The target is a bacterial DUF721 domain-containing protein.

Target sequence: MQNTFQKQTDLNPVMEELAHSALGKIIQKARWLMTINRALQNILPAAFAPYCHVMNVDQSILIVGVSNAAIATRIKFISADLIRELHKQTEFVRIQTIHCKVCAKSVRY

Starting nanobody, numbered sequentially along the chain: EVQLVESGGRLVRTGGSLRLSCAASGDTGRIFLMGWFRQAPGKEREVVAEITSSDGRTWHADFVKGRFTISRDNAKNTVYLQMNSLKPEDTAVYYCAAEAITTSGRSERHWGQGTQVTVSS

In silico complex, binder last:
């Protein structure tokens, strides 16, 4: 019924190493972005949280998708406090700034 | 636990001035944002002004710009709303609000009981 062992035998050594290395880095970043998003969602005022989500981190810049410009203005207004709260967790100390991008459907992910 | 007590609401004439106060007590070290909201009869509660705890930056809604000013005591856990050039449409219950991070690490909003401001013509 299920083919649970197929993946163990289908990759050659060179392709398996490349897949693990590249895929591993992608998976690590996705996990880290999900962790930041959970942390941000916890500290955002409840009025804003449904309209925001973490899109990416570029060097020290946290990129937050927001549903409209009014939300972006409010996030920028409290961004120093948000960063200070994130910095209480050591994995987030490298985040120095928050940039917002307005996205039509960021509200519901 | 954060507690907010507003004071200063009363009846004033059009064109008059009024200062509201909000004293925060309890576990106030986790407050990062305080502000004033208002609710007129039959309307939804709306944000009037906010002030950040970190650096005291302020934001005012467009309908009160130039007339209302939010501020805080440097010692801190008290915020004020100076209301000038009052109009009948400013009649509402004014609520103090604070955003604080709970012990579980989540943001939670705390409300005061409200203080009535009535502006007569």
């Amino acid at each position: 019924m299920q083919n649970t062992f197929q993946k163990q035998t289908d990759l050659n050594p060179v392709m398996e190493e490349l897949a693990h290395s590249a895929l591993g880095k992608i998976i690590q970043k996705a996990r880290w972005l999900m962790t930041i998003n959970r942390a941000l969602q916890n500290i955002l005022p409840a009025a804003f949280a449904p309209y925001c989500h973490v899109m990416n981190v570029d060097q020290s810049i946290l990129i937050v998708g927001v549903s409209n410009a009014a939300i972006a203005t409010r996030i920028k207004f409290i961004s120093a406090d948000l960063i200070r709260e994130l910095h209480k967790q050591t994995e987030f100390v490298r985040i120095q700034t928050i940039h917002c991008k307005v996205c039509a459907k960021s509200v519901r992910y | 636990e954060v507690q907010l007590v507003e004071s200063g609401g009363r009846l004033v004439r059009t064109g008059g001035s009024l200062r509201l106060s909000c004293a925060a007590s309890g576990d106030t070290g986790r407050i990062f944002l305080m502000g004033w909201f208002r609710q007129a009869p039959g309307k939804e509660r709306e944000v009037v002004a906010e002030i950040t705890s970190s650096d005291g930056r302020t934001w005012h809604a467009d309908f009160v710009k130039g007339r209302f000013t939010i501020s805080r005591d440097n010692a801190k856990n008290t915020v004020y709303l100076q209301m000038n050039s009052l109009k009948p449409e400013d009649t509402a219950v004014y609520y103090c609000a604070a955003e604080a991070i709970t012990t579980s690490g989540r943001s939670e909003r705390h409300w005061g009981q409200g203080t009535q401001v009535t502006v007569s013509s």

All structures and binding effects described here come from computed predictions rather than experiments.

Problem: The nanobody's Trp59, in CDR2, rests on target Arg74 and Phe77. Its Ser107, in CDR3, touches target Ile43 and shares a backbone-to-backbone hydrogen bond with Asn42. What does Trp59Phe/Ser107Asp do?

Solution: The variant ranks far worse than the start, which remains the working design. No reliable binding arrangement is predicted. A smaller ring may cover the target less well, and a carboxylate may be unwelcome beside hydrophobic Ile43, but the effects cannot be separated.

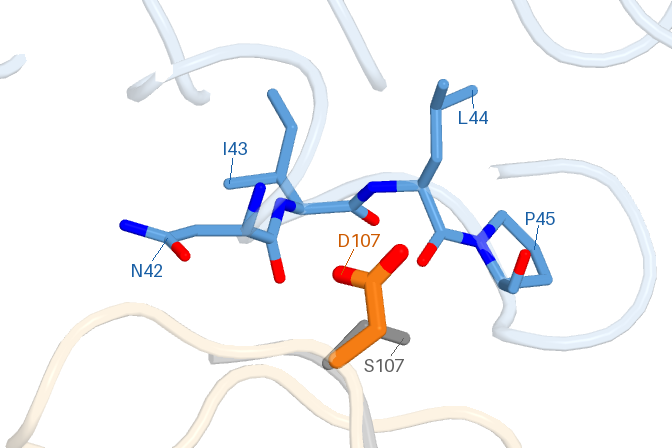
Ser107Asp is overlaid on the starting pose near target Asn42 and Ile43, with the old side chain gray, the new one orange and target residues blue. The close-ups each come from a single predicted structure, whose polar contacts are dashed; the description keeps to bonds found in a majority of the models.

Problem: In CDR1, Arg30 lies near the target's Lys88, another positive charge, while binder Ser107 meets target Asn42 and Ile43. How does Arg30Lys/Ser107Ile fare?

Solution: It is a much poorer predicted binder and is set aside, with no dependable model of the complex. Lysine preserves the charge at 30, so the bulkier side chain at 107 is a plausible, though unproven, cause.

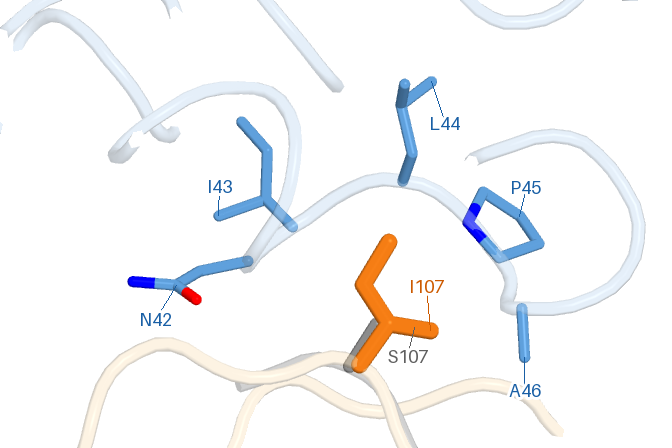
Ser107Ile is overlaid on the starting pose beside target Asn42 through Ala46.

Problem: Trp59Met/Ser107Val puts a flexible chain where the binder meets target Arg74 and Phe77, and a small branched one beside Asn42 and Ile43. Where does it rank?

Solution: Far worse, so the starting sequence stays. The variant cannot be placed on the target with confidence. Aspartate, isoleucine and valine might all disturb the close backbone approach at 107, although each comes with a second mutation.

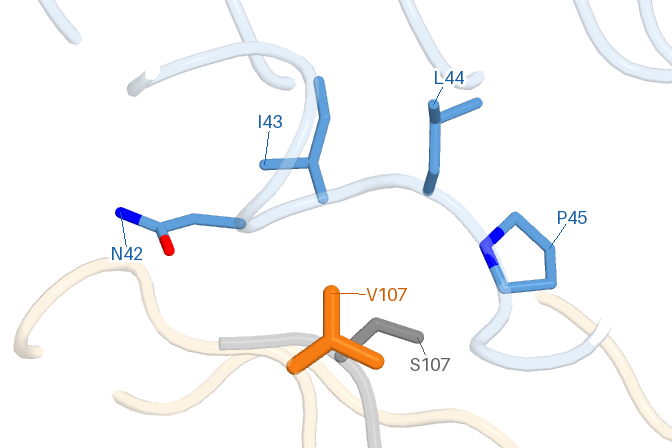
Ser107Val is shown with target Asn42, Ile43, Leu44 and Pro45.

Problem: Gly105 in CDR3 only grazes the target's Asn42 and Ile43. What follows from Gly105Arg?

Solution: This variant ranks better and becomes the working design. Arg105 lies against target Gln89, and the close approach of like charges between binder Arg30 and target Lys88 disappears. This single mutation accounts for the gain, probably because a long side chain reaches surface that glycine cannot.

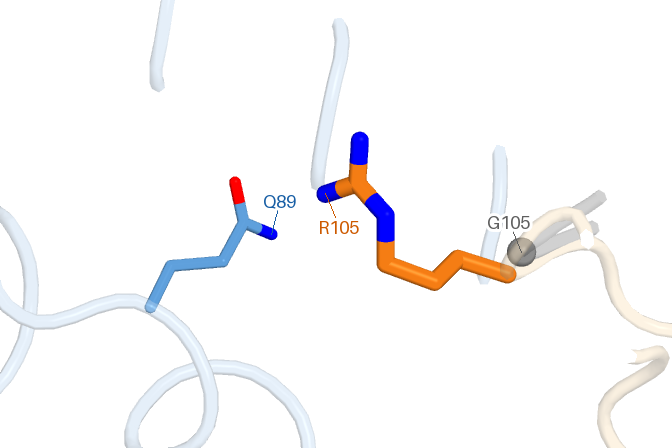
Gly105Arg is shown with target Gln89.

Problem: Arg57 in CDR2 leans on target Phe77, and the binder's new Arg105 on target Gln89. How does Arg57Phe/Arg105His compare?

Solution: Predicted binding is far poorer, and both arginines stay. No trustworthy pose emerges. The two rings may lack the reach and flexibility of arginine, and they also remove positive charge from a binder facing the target's acidic Asp81 and Glu85.

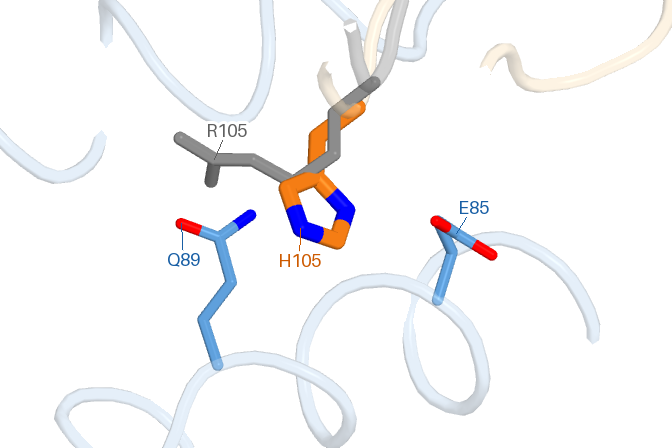
Arg105His is shown with target Glu85 and Gln89.

Problem: Glu99 in CDR3 sits against the target's Pro45. What is the effect of Glu99His alone?

Solution: The variant ranks far worse and is not kept. Its position on the target is uncertain, so contacts cannot explain the loss. A ring can in principle stack on proline, but histidine is unfavorable with these neighboring binder residues.

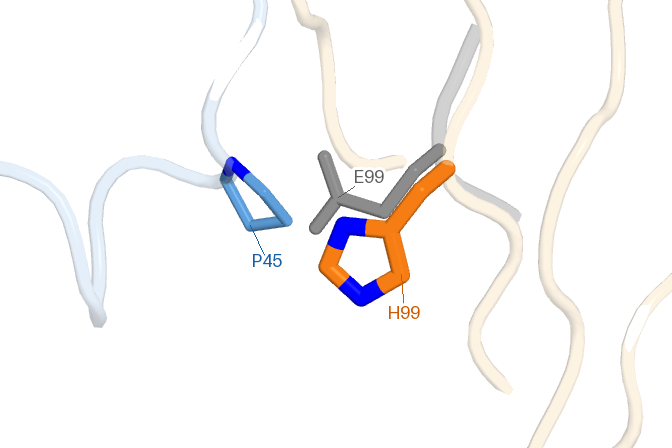
Glu99His is shown with target Pro45.

Problem: Ile51 in CDR2 hardly reaches target Phe77, whereas binder Arg105 lies along target Gln89. What happens with Ile51Phe/Arg105Leu?

Solution: A much poorer predicted binder results, leaving the working design unchanged. There is no convincing complex to inspect. Position 51 usually points into a nanobody's core, where phenylalanine could distort CDR2, and leucine may be a poor partner for polar Gln89.

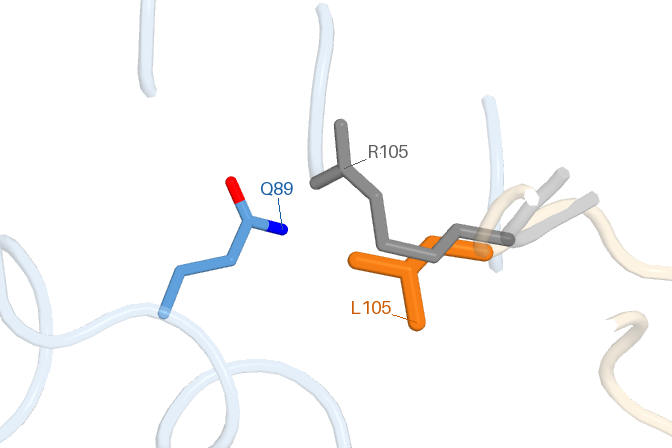
Arg105Leu is shown with target Gln89.

Problem: In CDR1, Phe32 contacts target Pro45 and Asp81, and its neighbor Leu33 contacts target Phe77 and Ile78. How does Phe32Lys/Leu33Asn rank?

Solution: It ranks far worse, yields no reliable pose and is dropped. Although lysine might pair with Asp81, both mutations put polar groups against largely nonpolar target surface. Lost hydrophobic contact is a likely reason.

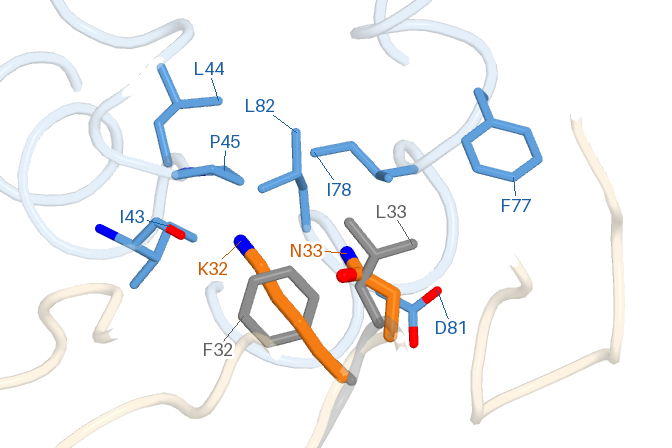
Phe32Lys/Leu33Asn is overlaid on the working design's pose near target Pro45, Phe77, Ile78 and Asp81.

Problem: The CDR2 residues Ile51 and Thr58 each just brush target Phe77. What does Ile51Met/Thr58Tyr change?

Solution: The ranking is about the same, and the mutations are not carried forward. Met51 and Tyr58 still make only glancing contact with Phe77. These side chains seem to be tolerated without adding useful interface.

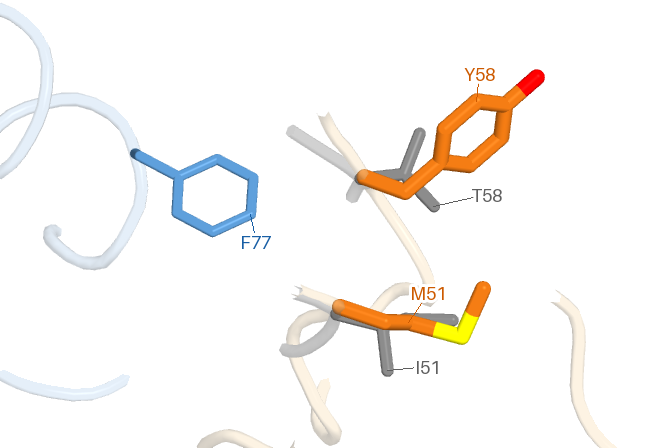
Ile51Met/Thr58Tyr is shown with target Phe77.

Problem: Binder Leu33 nestles against target Phe77 and Ile78, while Ile101 in CDR3 meets target Ile43 and Glu85. What comes of Leu33Tyr/Ile101Arg?

Solution: The pair ranks far worse and is discarded. The prediction does not settle on a binding arrangement. Tyrosine may be too large for leucine's space, or arginine's charge may be costly beside Ile43 despite the nearby Glu85.

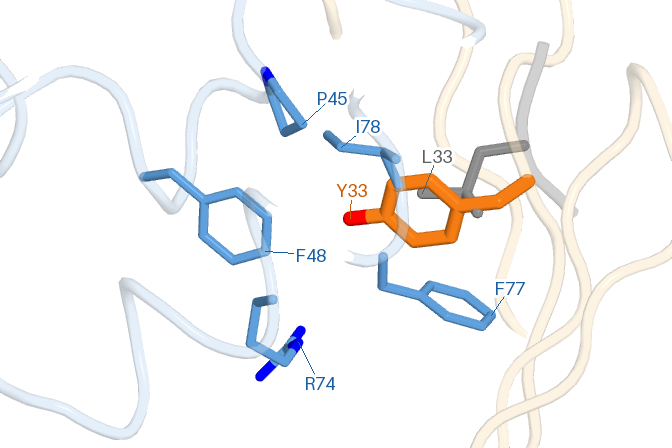
Leu33Tyr is shown with target Pro45, Phe48, Arg74, Phe77 and Ile78.

Problem: Glu50 in CDR2 forms a salt bridge with target Arg74 and touches Phe77, and binder Trp59 covers the same two residues. How does Glu50Met/Trp59Met perform?

Solution: This is a far poorer predicted binder, so Glu50 and Trp59 remain. No credible pose is found. Methionine supplies neither a negative charge nor a broad aromatic face, which suggests that hydrophobicity alone does not satisfy this patch.

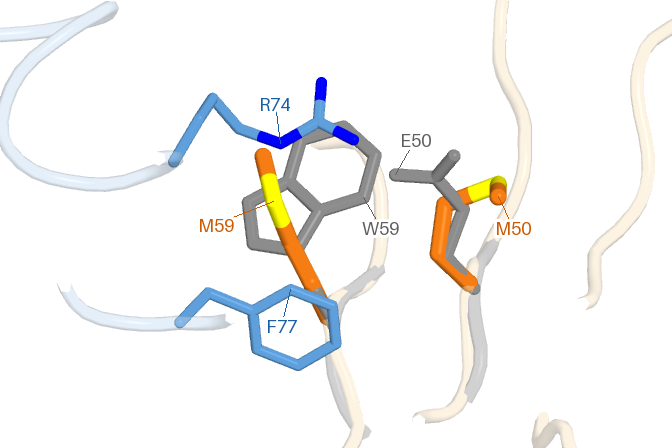
Glu50Met/Trp59Met is overlaid on the working design's pose beside target Arg74 and Phe77.

Problem: Binder Glu99 rests on target Pro45, and binder Ile101 on target Ile43 and Glu85. What does Glu99His/Ile101Trp do?

Solution: It ranks better, and both mutations join Arg105 in the working design. His99 keeps the Pro45 contact. Trp101 retains Ile43 and Glu85, extends to target Asp81 and Leu82, and donates a hydrogen bond to the Ile43 backbone. Because Glu99His alone ranks far worse in the same background, tryptophan appears to drive the gain, probably by combining a wide surface with a ring NH. Whether histidine helps alongside it is unknown.

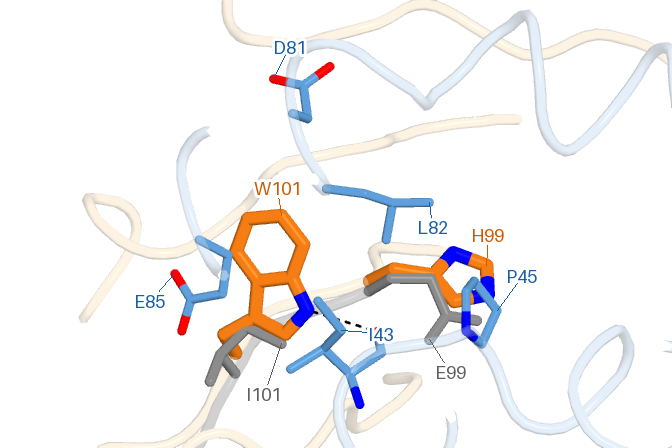
Glu99His/Ile101Trp is shown with target Ile43, Pro45, Asp81, Leu82 and Glu85.

Problem: Binder Arg57 touches target Phe77 and hydrogen-bonds to its backbone. Binder Trp101 does likewise with target Ile43, while also contacting Asp81, Leu82 and Glu85. How does Arg57Tyr/Trp101Tyr fare?

Solution: Far worse in rank, the variant is left behind, and its pose is unresolved. Tyrosine can donate a hydrogen bond, but its hydroxyl sits differently from the donors of arginine and tryptophan, so either backbone bond could be lost.

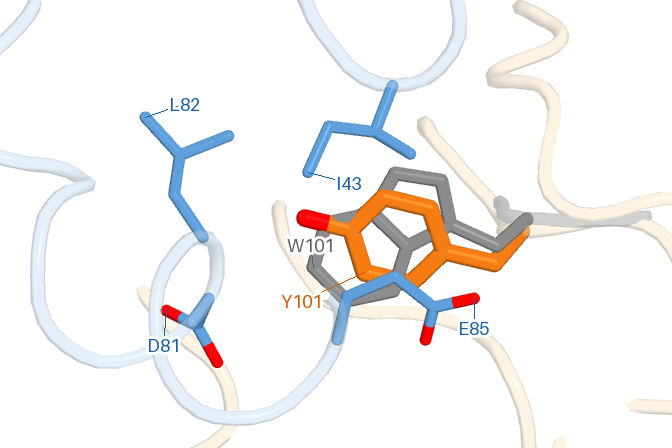
Trp101Tyr is shown with target Ile43, Asp81, Leu82 and Glu85.

Problem: Binder Glu50 pairs with target Arg74 and touches Phe77, while Arg106 in CDR3 lies against target Asn42 and hydrogen-bonds to it. Where does Glu50Tyr/Arg106Gln rank?

Solution: It ranks worse, and the working design stands. Tyr50 contacts target Phe48 and Phe77 but gives up the salt bridge. Gln106 still touches Asn42 but lacks the hydrogen bond. The added aromatic contact apparently does not repay these polar losses, though their shares are unknown.

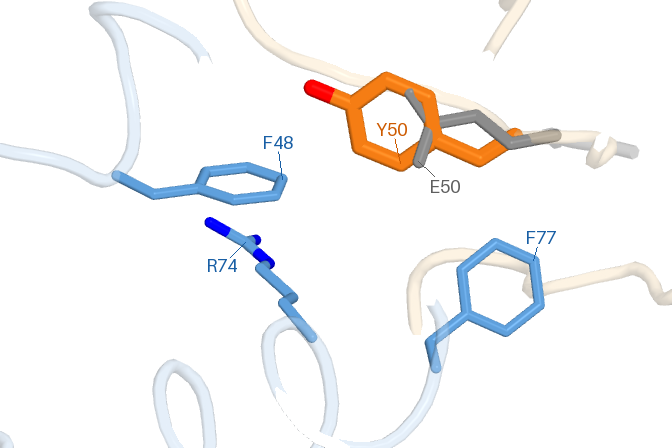
Glu50Tyr is shown with target Phe48, Arg74 and Phe77.

Problem: Binder Phe32 sits against target Pro45 and Asp81, and Ser54 in CDR2 hydrogen-bonds to that same aspartate. What results from Phe32Tyr/Ser54Arg?

Solution: The variant is a better predicted binder and becomes the working design. Tyr32 only skims target Ile43, Leu44, Pro45 and Asp81. Arg54 lies against target Arg84 despite their like charges, and binder Arg57 no longer rests on Phe77, though it keeps the backbone bond. These contacts do not readily explain the gain. Arg57 forms a salt bridge with Asp81 in this model, which may contribute, but neither mutation can be credited alone.

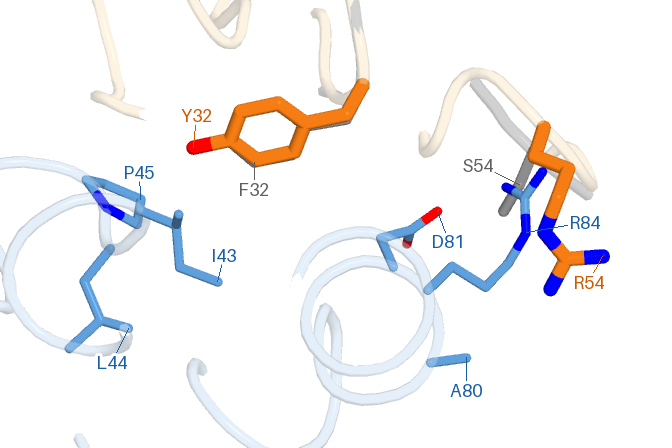
Phe32Tyr/Ser54Arg is shown with target Ile43, Pro45, Asp81 and Arg84.

Problem: Binder Trp101 spans target Ile43, Asp81, Leu82 and Glu85, and binder Arg106 hydrogen-bonds to target Asn42. How does Trp101Leu/Arg106Asp compare?

Solution: It ranks far worse and is rejected, with no dependable complex predicted. Leucine is smaller than tryptophan and has no side-chain donor for the Ile43 backbone, while aspartate reverses the charge at 106. Either could loosen CDR3's hold.

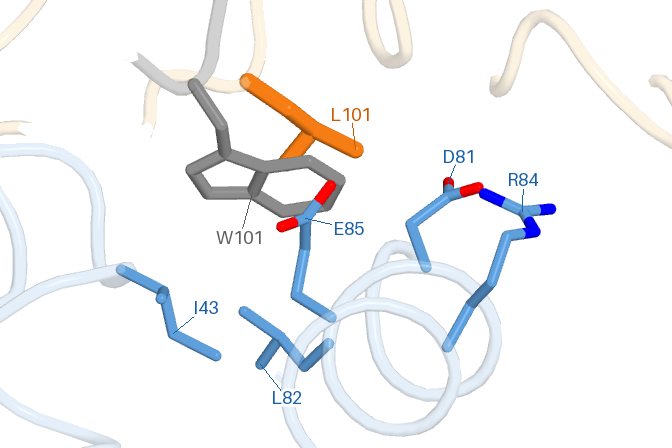
Trp101Leu is shown with target Ile43, Asp81, Leu82, Arg84 and Glu85.

Problem: Binder Arg57 hydrogen-bonds to the backbone of target Phe77 and pairs with Asp81, while binder His99 rests on target Pro45. What does Arg57Asn/His99Leu do?

Solution: Predicted binding is poorer, so neither mutation is kept. Leu99 maintains the Pro45 contact, but the shorter Asn57 scarcely reaches Phe77. Elsewhere, binder Tyr32 and Glu50 settle against target Asp81 and Phe77 respectively, and binder Asp55 gains a salt bridge with target Arg84. However, CDR3 loses the hydrogen bonds from Trp101 to target Ile43 and from Arg106 and Ser107 to target Asn42. The binder seems to shift, gaining less than it loses.

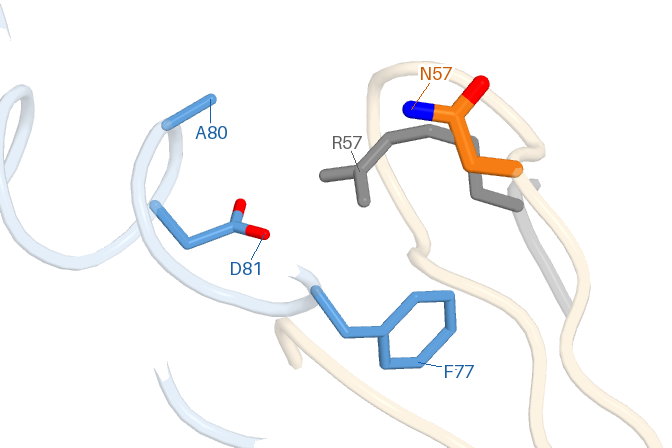
Arg57Asn is shown with target Phe77, Ala80 and Asp81.

Problem: Trp101Ile/Arg106Thr restores the binder's original residue at 101 and shortens 106, two positions that hydrogen-bond to target Ile43 and Asn42 respectively. How does it rank?

Solution: The variant ranks far worse, cannot be positioned reliably and is not adopted. Isoleucine supports a modelled complex in the starting design, so context probably matters. Here it sits with His99, a pairing that also ranks far worse in the lone Glu99His variant, and losing Arg106 may add to the cost.

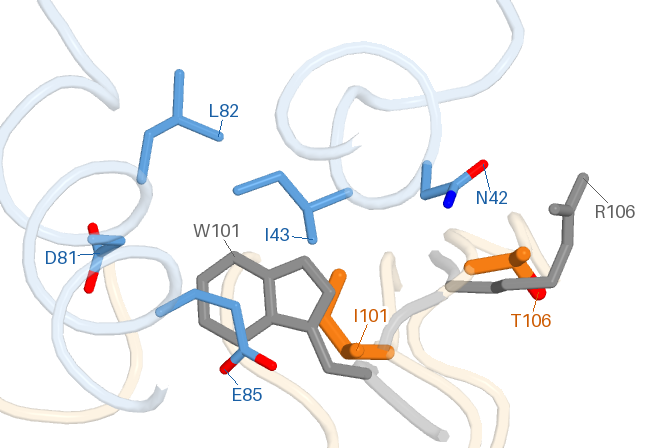
Trp101Ile/Arg106Thr is shown with target Asn42, Ile43, Asp81, Leu82 and Glu85.

The best design overall carries Phe32Tyr/Ser54Arg/Glu99His/Ile101Trp/Gly105Arg. It ranks far better than the start, and its interface is predicted with confidence.

Final sequence: EVQLVESGGRLVRTGGSLRLSCAASGDTGRIYLMGWFRQAPGKEREVVAEITSRDGRTWHADFVKGRFTISRDNAKNTVYLQMNSLKPEDTAVYYCAAHAWTTSRRSERHWGQGTQVTVSS

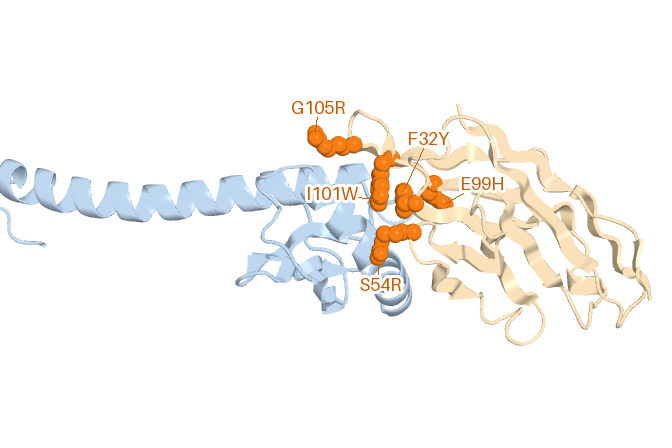
The whole final complex is shown with the target pale blue, the binder pale orange and the side chains that differ from the start as orange spheres.

Against this target, the predictions favor a large aromatic hydrogen-bond donor, tryptophan, at binder position 101, bridging target Ile43 and the helix bearing Asp81, Leu82 and Glu85. Elsewhere in CDR3 they favor a long arginine at 105 to reach target Gln89, with arginine at 106 and a small serine at 107 to hold target Asn42. Histidine at 99, against target Pro45, is favored only in designs that also have Trp101.

Around target Arg74, Phe77 and Ile78, the preferred binder offers a medium-sized hydrophobic Leu33, a compact Thr52, an acidic Glu50 and a broad aromatic Trp59. Its Arg57 links the target's Phe77 backbone to Asp81. Binder Tyr32 and Arg54 are favored as a pair, for reasons the contacts leave unclear.

The predictions discourage shrinking binder Trp59 or Trp101, making positions 32 and 33 strongly polar, enlarging Ser107, and trading away the polar bonds of Glu50, Arg57 or Arg106. Most of these cautions come from paired mutations, so they apply more firmly to the combinations than to any single position.